Biochemist: Our target is an ATP-dependent DNA ligase from Actinomycetes, possibly just one domain of it, and the binder is an antibody Fv.

The target sequence is: MQSRRKHPIRLTCEAIIAGYVSGSGSAAGGIGSLLLGAHNAAGELVYIGHVGTGFTAKARRELRAKLDELACPDPSFAAAPPRAVAHQATWCRPQLVGDVFYREFTDRLRHPSWRGLRTDKLPHQVSLPGEH

The starting antibody is: VH: DVQLQESGPSLVKPSQTLSLTCSVTGDSRSFRLWSWIRKFPGNRLEYMGYVSTDGDTYYNPSLKSRISITRDTSKNQYYLDLNSVTTEDTATYYCANGGLDYWGQGTLVTVSA VL: DIVLTQSPATLSVTPGNSVSLSCRASQSVGSLLHWYQQKSHESPRLLIKYVSTLESGIPSRFSGSGSGTDFTLSINSVETEDFGMYFCQQSISQPLTFGGGTKLEIK

Predicted structure:
């Protein structure tokens, strides 16, 4: 019954950048990964995962500079992200929106890949994946 | 609470270097960038550049290589040097954080022979 | 550089009336559009950040709206203390840029 291969479905969502982890190795001087959020039905900012792929080296450095302008002492998420990610994070005011490819969403984006900033969307317009 | 204060000369002769200090007091630990902005006669505001707490800089291309922004983290002070000034550099100079939430009071610098 | 065009350059208003100030960006700035008030001999005062977020201590008669390239600062029932210069500012792209300003003056 596997004569027909399952084709991966790649979904797209908008996500809010609420923090980053600094890059290392080939990503030094830029972001390593972005901590992503979206609003639930109650209007709370919910952590939906982090993305570390889909960036050029130039984009990593440009994002780092933009996010440092937005740096703030405390996370904007209603509940803390997992400690493994949070302890290395620089928190940012949740004002930048981008596109993210992903395979599925339960409580986190699975296999996310960054596609770029969305300058036509406001953060309050960003809902959890599949809740349009 | 964070406060910023500019200090330096109010009069500089053409061709000299304009040098200003921004002194920061209060809890500034969450701020990563420190900026300089100037306002010309006629109400035009120009963003000049920044220095980060890690020493990285950005300079507005309009200033070419005339600008230098440096820091002394032990004194919590940030410095602007603008070389080879002309009368067109007469402006009120402000320091601010990266998000431009917090501004100093500003200092008028006149470039005149 | 992203050019911010403010209009009108001067706006004369009788206290108690409402006004709207326009800021148009040469390209999209997302939500990173901010409004400042500056009175004579003072530093700029942040009024509104991120299009519509009112800063602490700013009266509720101030509000902001817009998206993409077109933004508006609104003042309901202008008071005498509101007269002065108003600037928009974008922070999506370096160099950060400001509009040319709108002078709000008594009619």
């Amino acid at each position: 019954m596997q004569s027909r291969r399952k084709h991966p479905i790649r979904l797209t969502c908008e996500a809010i950048i609420a923090g980053y982890v600094s890059g290392s190795g080939s990503a030094a001087g830029g972001i390593g990964s972005l901590l992503l959020g979206a609003h639930n039905a109650a209007g709370e900012l919910v952590y939906i995962g982090h993305v570390g792929t889909g960036f050029t080296a130039k984009a990593r450095r440009e994002l780092r500079a933009k996010l440092d302008e937005l740096a703030c002492p405390d996370p904007s998420f209603a509940a803390a992200p997992p400690r493994a990610v949070a302890h290395q994070a620089t928190w940012c005011r949740p004002q930048l929106v981008g596109d993210v490819f992903y395979r599925e969403f339960t409580d986190r984006l699975r296999h996310p890949s960054w596609r770029g900033l969305r300058t036509d969307k406001l953060p309050h317009q960003v809902s959890l994946p599949g809740e349009h | 609470d964070v406060q910023l204060q500019e200090s330096g000369p109010s009069l500089v002769k053409p061709s000299q270097t304009l040098s200003l200090t921004c002194s920061v007091t209060g809890d500034s630990r969450s701020f990563r960038l420190w900026s300089w902005i100037r306002k010309f006669p006629g109400n035009r505001l120009e963003y000049m550049g920044y220095v980060s707490t890690d020493g990285d800089t950005y300079y507005n291309p309009s200033l070419k290589s005339r600008i230098s922004i440096t820091r002394d983290t032990s004194k919590n002070q940030y410095y602007l040097d603008l070389n080879s000034v002309t009368t067109e550099d007469t402006a009120t100079y402000y320091c601010a954080n990266g998000g431009l939430d917090y501004w100093g009071q500003g200092t008028l610098v006149t470039v005149s022979a | 550089d992203i050019v911010l065009t403010q209009s009108p350059a001067t706006l004369s208003v009788t206290p108690g009336n409402s006004v709207s100030l326009s800021c148009r960006a040469s390209q999209s700035v997302g939500s990173l559009l901010h409004w400042y008030q500056q009175k004579s001999h003072e530093s700029p005062r942040l009024l509104i950040k991120y299009v519509s977020t009112l800063e602490s201590g700013i009266p509720s008669r101030f509000s902001g709206s817009g998206s993409g390239t077109d933004f508006t600062l609104s003042i309901n029932s202008v008071e005498t203390e509101d007269f002065g210069m108003y600037f928009c500012q974008q922070s999506i792209s370096q160099p950060l840029t400001f509009g040319g300003g709108t002078k709000l003056e008594i009619k």

Where is the site?

Structural biologist: It centers on the target's helical stretch from R64 to L70 and the following loop, with R93, Q95, L96 and T119 alongside. Numbering runs sequentially along each chain, with no antibody scheme. All structures and binding outcomes here are computed, and none has been checked by experiment.

Biochemist: With the starting antibody as the baseline, what does light-chain I92A do?

Structural biologist: It makes binding far less likely, by the model. In CDR-L3, I92 hydrogen-bonds through its backbone to target K66. Alanine has the same backbone, so the larger side chain may help position the loop, but the variant has no reliable placement on the target to confirm that.

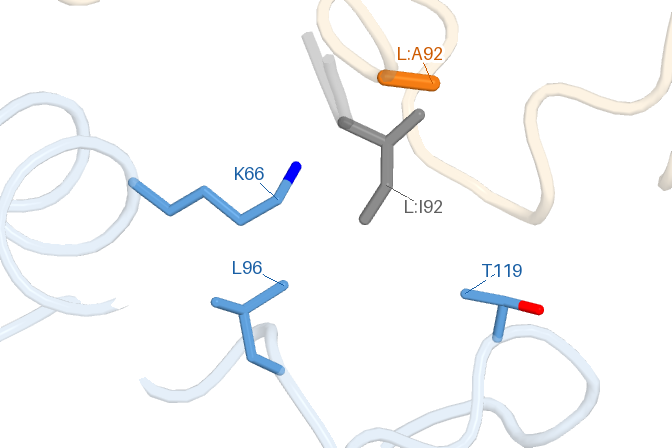
Light-chain I92A is shown with the old side chain in gray, the new one in orange, and target K66, L96 and T119 in blue. Here and below, any dashes link polar atoms that lie close in one sampled model; the description keeps to bonds found in a majority of the models.

Biochemist: What about light-chain S31W?

Structural biologist: This variant is also predicted to be much less likely to bind. The CDR-L1 serine hydrogen-bonds to the backbone of target Q95. Tryptophan removes the hydroxyl and may be too bulky there, though its modeled position is too uncertain to tell.

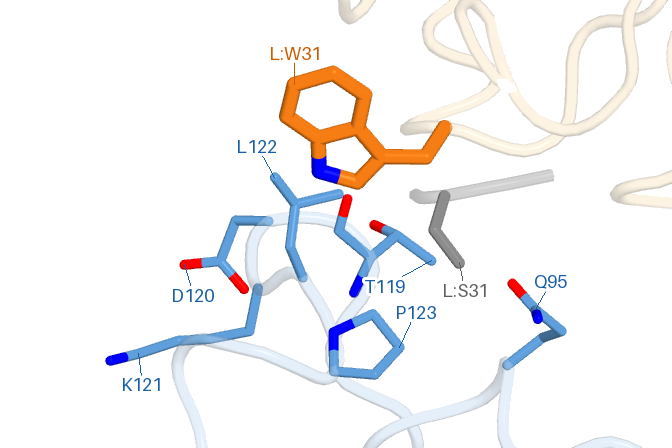
Light-chain S31W is shown with target Q95 and T119 through P123.

Biochemist: And heavy-chain R32K + D101H?

Structural biologist: The modeled chance of binding falls sharply. In the baseline, R32 of CDR-H1 rests against target D68 and A71, while D101 of CDR-H3 forms a salt bridge with target R93. Lysine lacks arginine's flat guanidinium group, and histidine removes a negative charge. No dependable complex emerges, and I cannot separate the two effects.

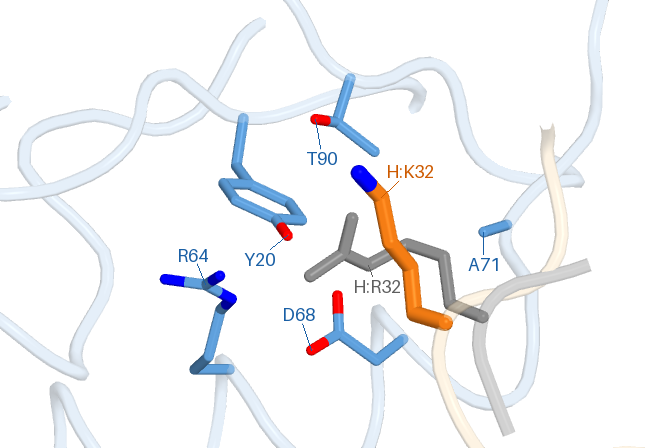
Heavy-chain R32K is shown with target Y20, R64, D68 and A71.

Biochemist: How does heavy-chain L33R + light-chain V51W fare?

Structural biologist: It is far less likely to bind, by the model. Heavy-chain L33 in CDR-H1 lies against target D68 and E69, whereas light-chain V51 in CDR-L2 has no consistent contact. Arginine looks suited to those acids, but both substitutions add bulk. With the variant's placement unresolved, crowding is only a guess.

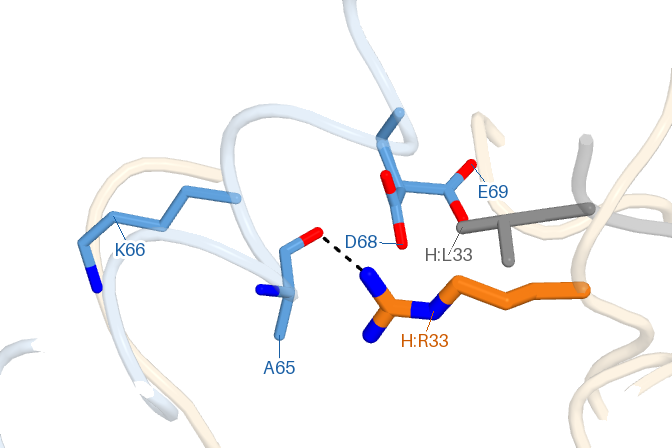
Heavy-chain L33R is shown with target A65, K66, D68 and E69.

Biochemist: What happens with light-chain L32Y + I92P?

Structural biologist: Binding becomes much less likely in the prediction, so the starting antibody remains the baseline. There, L32 in CDR-L1 contacts target L96, and the I92 backbone bonds to target K66. Tyrosine brings a hydroxyl to a hydrophobic contact, and proline restricts the backbone. Either could be responsible, and there is no trustworthy structure to decide.

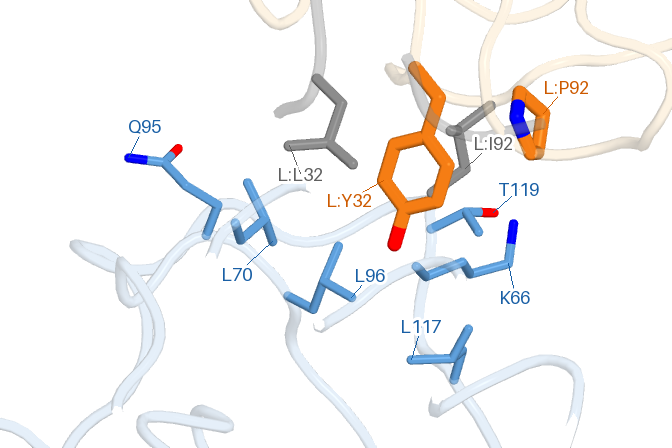
Light-chain L32Y + I92P is shown with target K66, L70, L96 and T119.

Biochemist: And light-chain Q94Y + L96K?

Structural biologist: This pair is more likely to bind, by the model, and becomes the baseline. Both CDR-L3 positions face target E69. Tyrosine preserves glutamine's hydrogen bond to it, while lysine forms a salt bridge where leucine only grazed it. Pairing the acid with a positive charge plausibly helps, although neither substitution is isolated.

Heavy-chain Y50 also gains contact with target A65, as does light-chain S28 through packing with target T119. The gain comes despite lost heavy-chain contacts with target P73 and E69, and the loss of the heavy-chain D101 salt bridge.

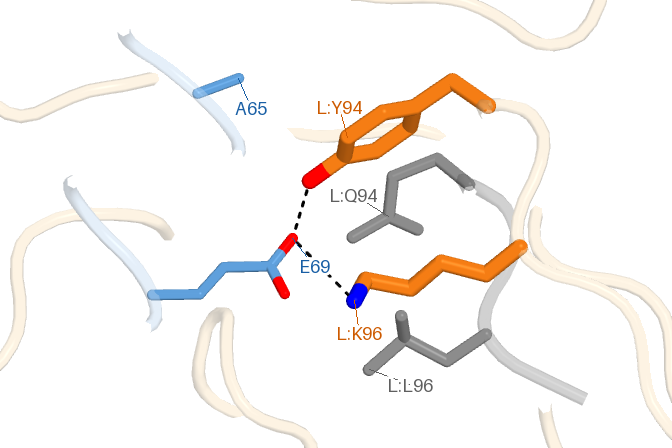
Light-chain Q94Y + L96K is shown with target A65 and E69.

Biochemist: What does heavy-chain Y50I do?

Structural biologist: The model rates it far less likely to bind than the new baseline. The CDR-H2 tyrosine sits against target A65, while isoleucine merely brushes target E69. Heavy-chain D54 also loses its salt bridge to target R64, suggesting that the ring supports the surrounding loop.

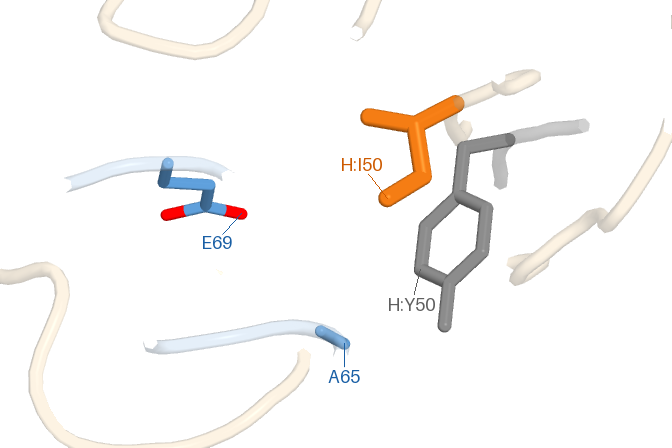
Heavy-chain Y50I is shown with target A65 and E69.

Biochemist: How about light-chain S93D?

Structural biologist: The predicted likelihood of binding is essentially unchanged, so serine stays. This CDR-L3 position goes from no lasting contact to a salt bridge with target K66, and light-chain K49 no longer sits near the similarly charged target R93. Both look helpful, but an exposed salt bridge may barely repay the cost of displacing water.

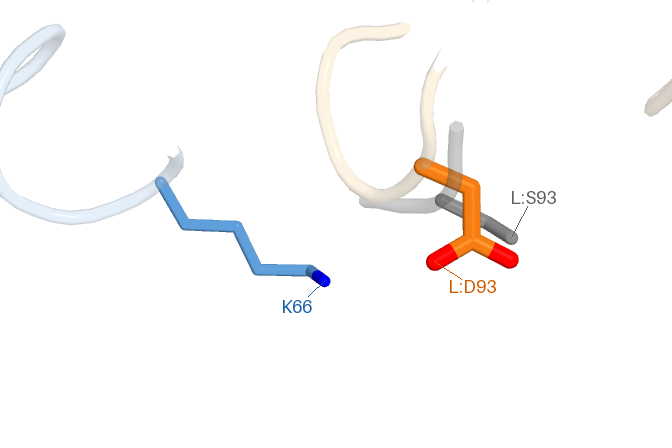
Light-chain S93D is shown with target K66.

Biochemist: And heavy-chain F31I + light-chain K96L?

Structural biologist: That variant is much less likely to bind, by the model. Neither residue at heavy-chain position 31 in CDR-H1 consistently reaches the target, while restoring light-chain leucine removes the salt bridge to target E69. Light-chain S31 loses a hydrogen bond to target Q95, and new contacts, including a salt bridge from heavy-chain R32 to target D68, do not compensate. Losing lysine is the likelier cause, but the phenylalanine could matter for loop shape.

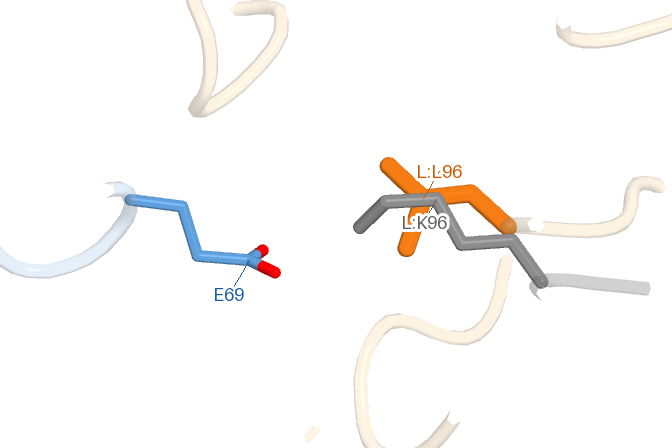
Light-chain K96L is shown with target E69.

Biochemist: What comes of light-chain I92L?

Structural biologist: The modeled likelihood of binding rises, and leucine is carried forward. In the baseline, isoleucine now lies against target T119; leucine instead recovers the backbone hydrogen bond to target K66. CDR-L1 contacts shift too: light-chain S31 trades the backbone of target Q95 for that of T119, while light-chain S28 and G30 each lose a contact with T119. Moving the side-chain branch away from the backbone may let both loops settle better.

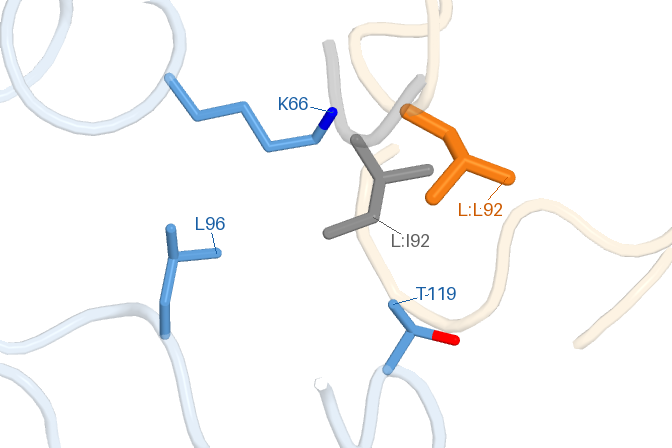
Light-chain I92L is shown with target K66, L96 and T119.

Biochemist: What about light-chain L32F?

Structural biologist: By the model, it is more likely to bind, making it the new baseline. Leucine at this stage contacts target T119, whereas phenylalanine spans target L96 and T119. The broader nonpolar ring probably covers that patch better. Light-chain L92 also meets target T119 and heavy-chain S30 regains target P73, although heavy-chain Y50 and light-chain Y94 lose their packing against target A65.

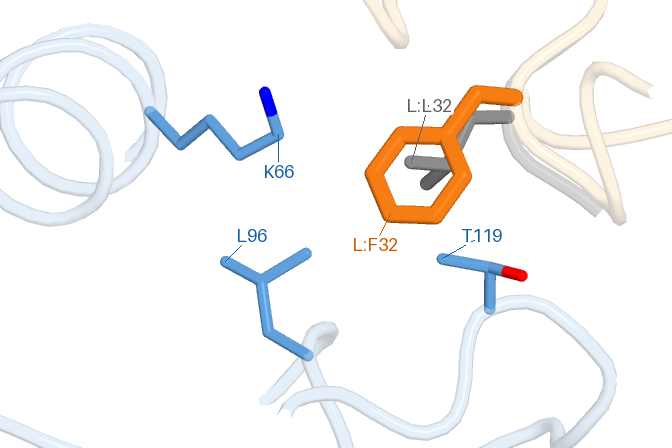
Light-chain L32F is shown with target K66, L96 and T119.

Biochemist: How does heavy-chain R32G + G99K fare?

Structural biologist: Its predicted chance of binding drops steeply. R32 now hydrogen-bonds to target Y20, lies against D68 and A71, and forms a salt bridge with D68, despite the nearby positive R64. Glycine offers only a bond between its backbone and that of D68. In CDR-H3, position 99 goes from skimming target E69 to pressing against E69 and L70, but lysine's charge lands near target R93. Both the lost arginine contacts and the new repulsion could contribute.

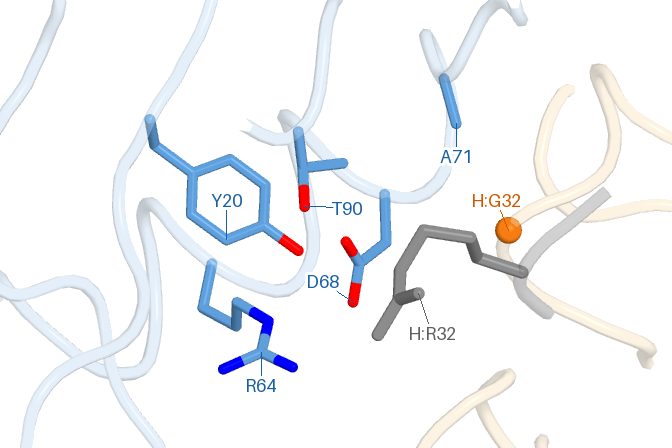
Heavy-chain R32G is shown with target Y20, R64, D68 and A71.

Biochemist: And light-chain G30Q?

Structural biologist: It leaves the antibody far less likely to bind, by the model. Glutamine rests against target T119, which this CDR-L1 glycine hardly reaches. However, light-chain S31 loses its hydrogen bonds to the T119 backbone, and light-chain F32 loses its T119 contact. The added side chain seems to displace more useful neighbors, or the loop may need glycine's flexibility.

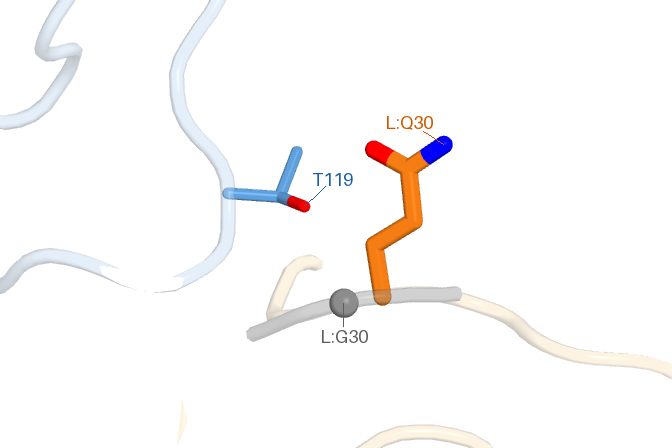
Light-chain G30Q is shown with target T119.

Biochemist: What does heavy-chain Y50F do?

Structural biologist: The model finds it about as likely to bind as the baseline, which keeps tyrosine. Both rings make only glancing contact with target A65, so the hydroxyl appears dispensable.

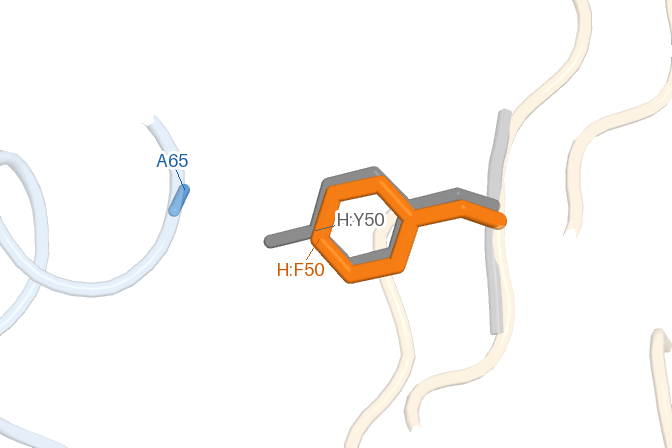
Heavy-chain Y50F is shown with target A65.

Biochemist: And heavy-chain Y50L?

Structural biologist: Binding is predicted to be less likely. The faint contact with target A65 disappears, although heavy-chain L33 regains target E69 and heavy-chain D101 again pairs with target R93. Those contacts do not explain the decline. Taken with isoleucine and phenylalanine, it suggests a structural role for an aromatic ring here.

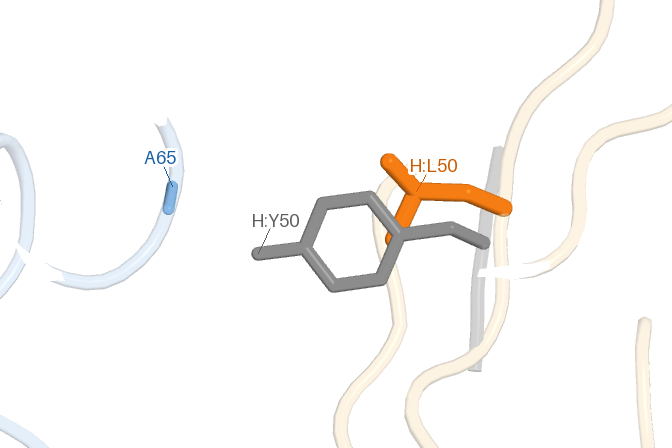
Heavy-chain Y50L is shown with target A65.

Biochemist: What about heavy-chain R32Q?

Structural biologist: This variant is less likely to bind, by the model, so arginine stays. Glutamine still lies against target D68 and A71 and avoids the repulsion from R64, but loses the D68 salt bridge and the Y20 hydrogen bond. Arginine's polar contacts apparently outweigh its unfavorable neighbor.

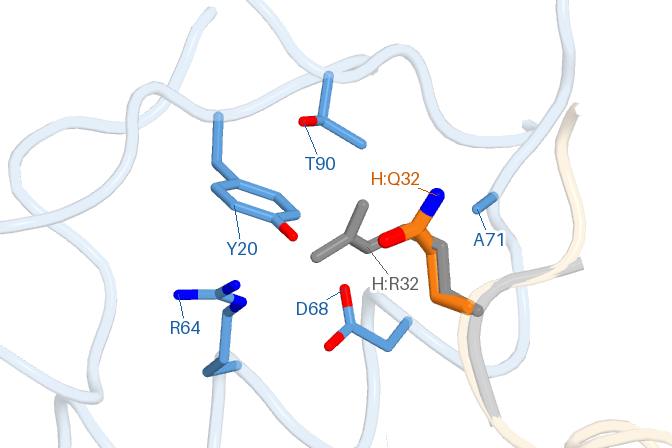
Heavy-chain R32Q is shown with target Y20, R64, D68 and A71.

Biochemist: Which design comes out best overall?

Structural biologist: The one carrying light-chain L32F + I92L + Q94Y + L96K, with the heavy chain unchanged. By the model, it is far more likely to bind than the starting antibody, and its interface is predicted with confidence.

Its sequence is: VH: DVQLQESGPSLVKPSQTLSLTCSVTGDSRSFRLWSWIRKFPGNRLEYMGYVSTDGDTYYNPSLKSRISITRDTSKNQYYLDLNSVTTEDTATYYCANGGLDYWGQGTLVTVSA VL: DIVLTQSPATLSVTPGNSVSLSCRASQSVGSFLHWYQQKSHESPRLLIKYVSTLESGIPSRFSGSGSGTDFTLSINSVETEDFGMYFCQQSLSYPKTFGGGTKLEIK

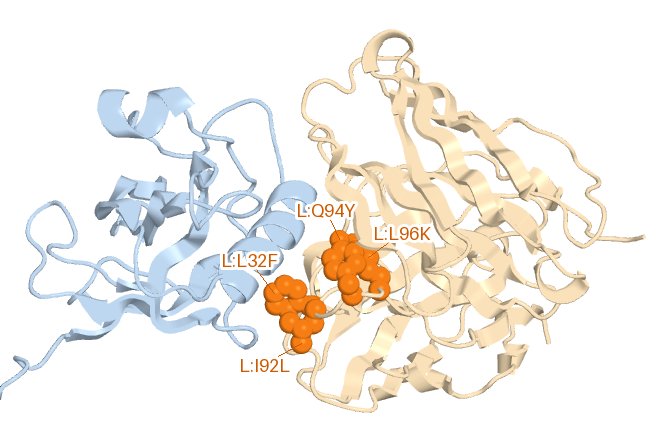
The whole final complex is shown with the target in pale blue, the antibody in pale orange, and the side chains that differ from the start as orange spheres.

Biochemist: So what does this target want from a binder?

Structural biologist: The predictions favor complementary charges along the target helix: light-chain K96 for E69, with a hydrogen bond from light-chain Y94; heavy-chain R32 for D68, also reaching target Y20; and heavy-chain D54 for R64, though that aspartate is never varied.

Around target L96 and T119, they favor phenylalanine at light-chain position 32, with small light-chain G30 and S31 allowing hydrogen bonds to the T119 backbone. Leucine suits light-chain position 92, bonding through its backbone to target K66, and heavy-chain position 50 prefers an aromatic ring.

They argue against enlarging light-chain positions 30 and 31, trimming light-chain position 92 to alanine, putting a branched aliphatic residue at heavy-chain position 50, or giving up heavy-chain R32. An extra salt bridge to target K66 brings no clear predicted gain, and any new contact has to be weighed against those it displaces.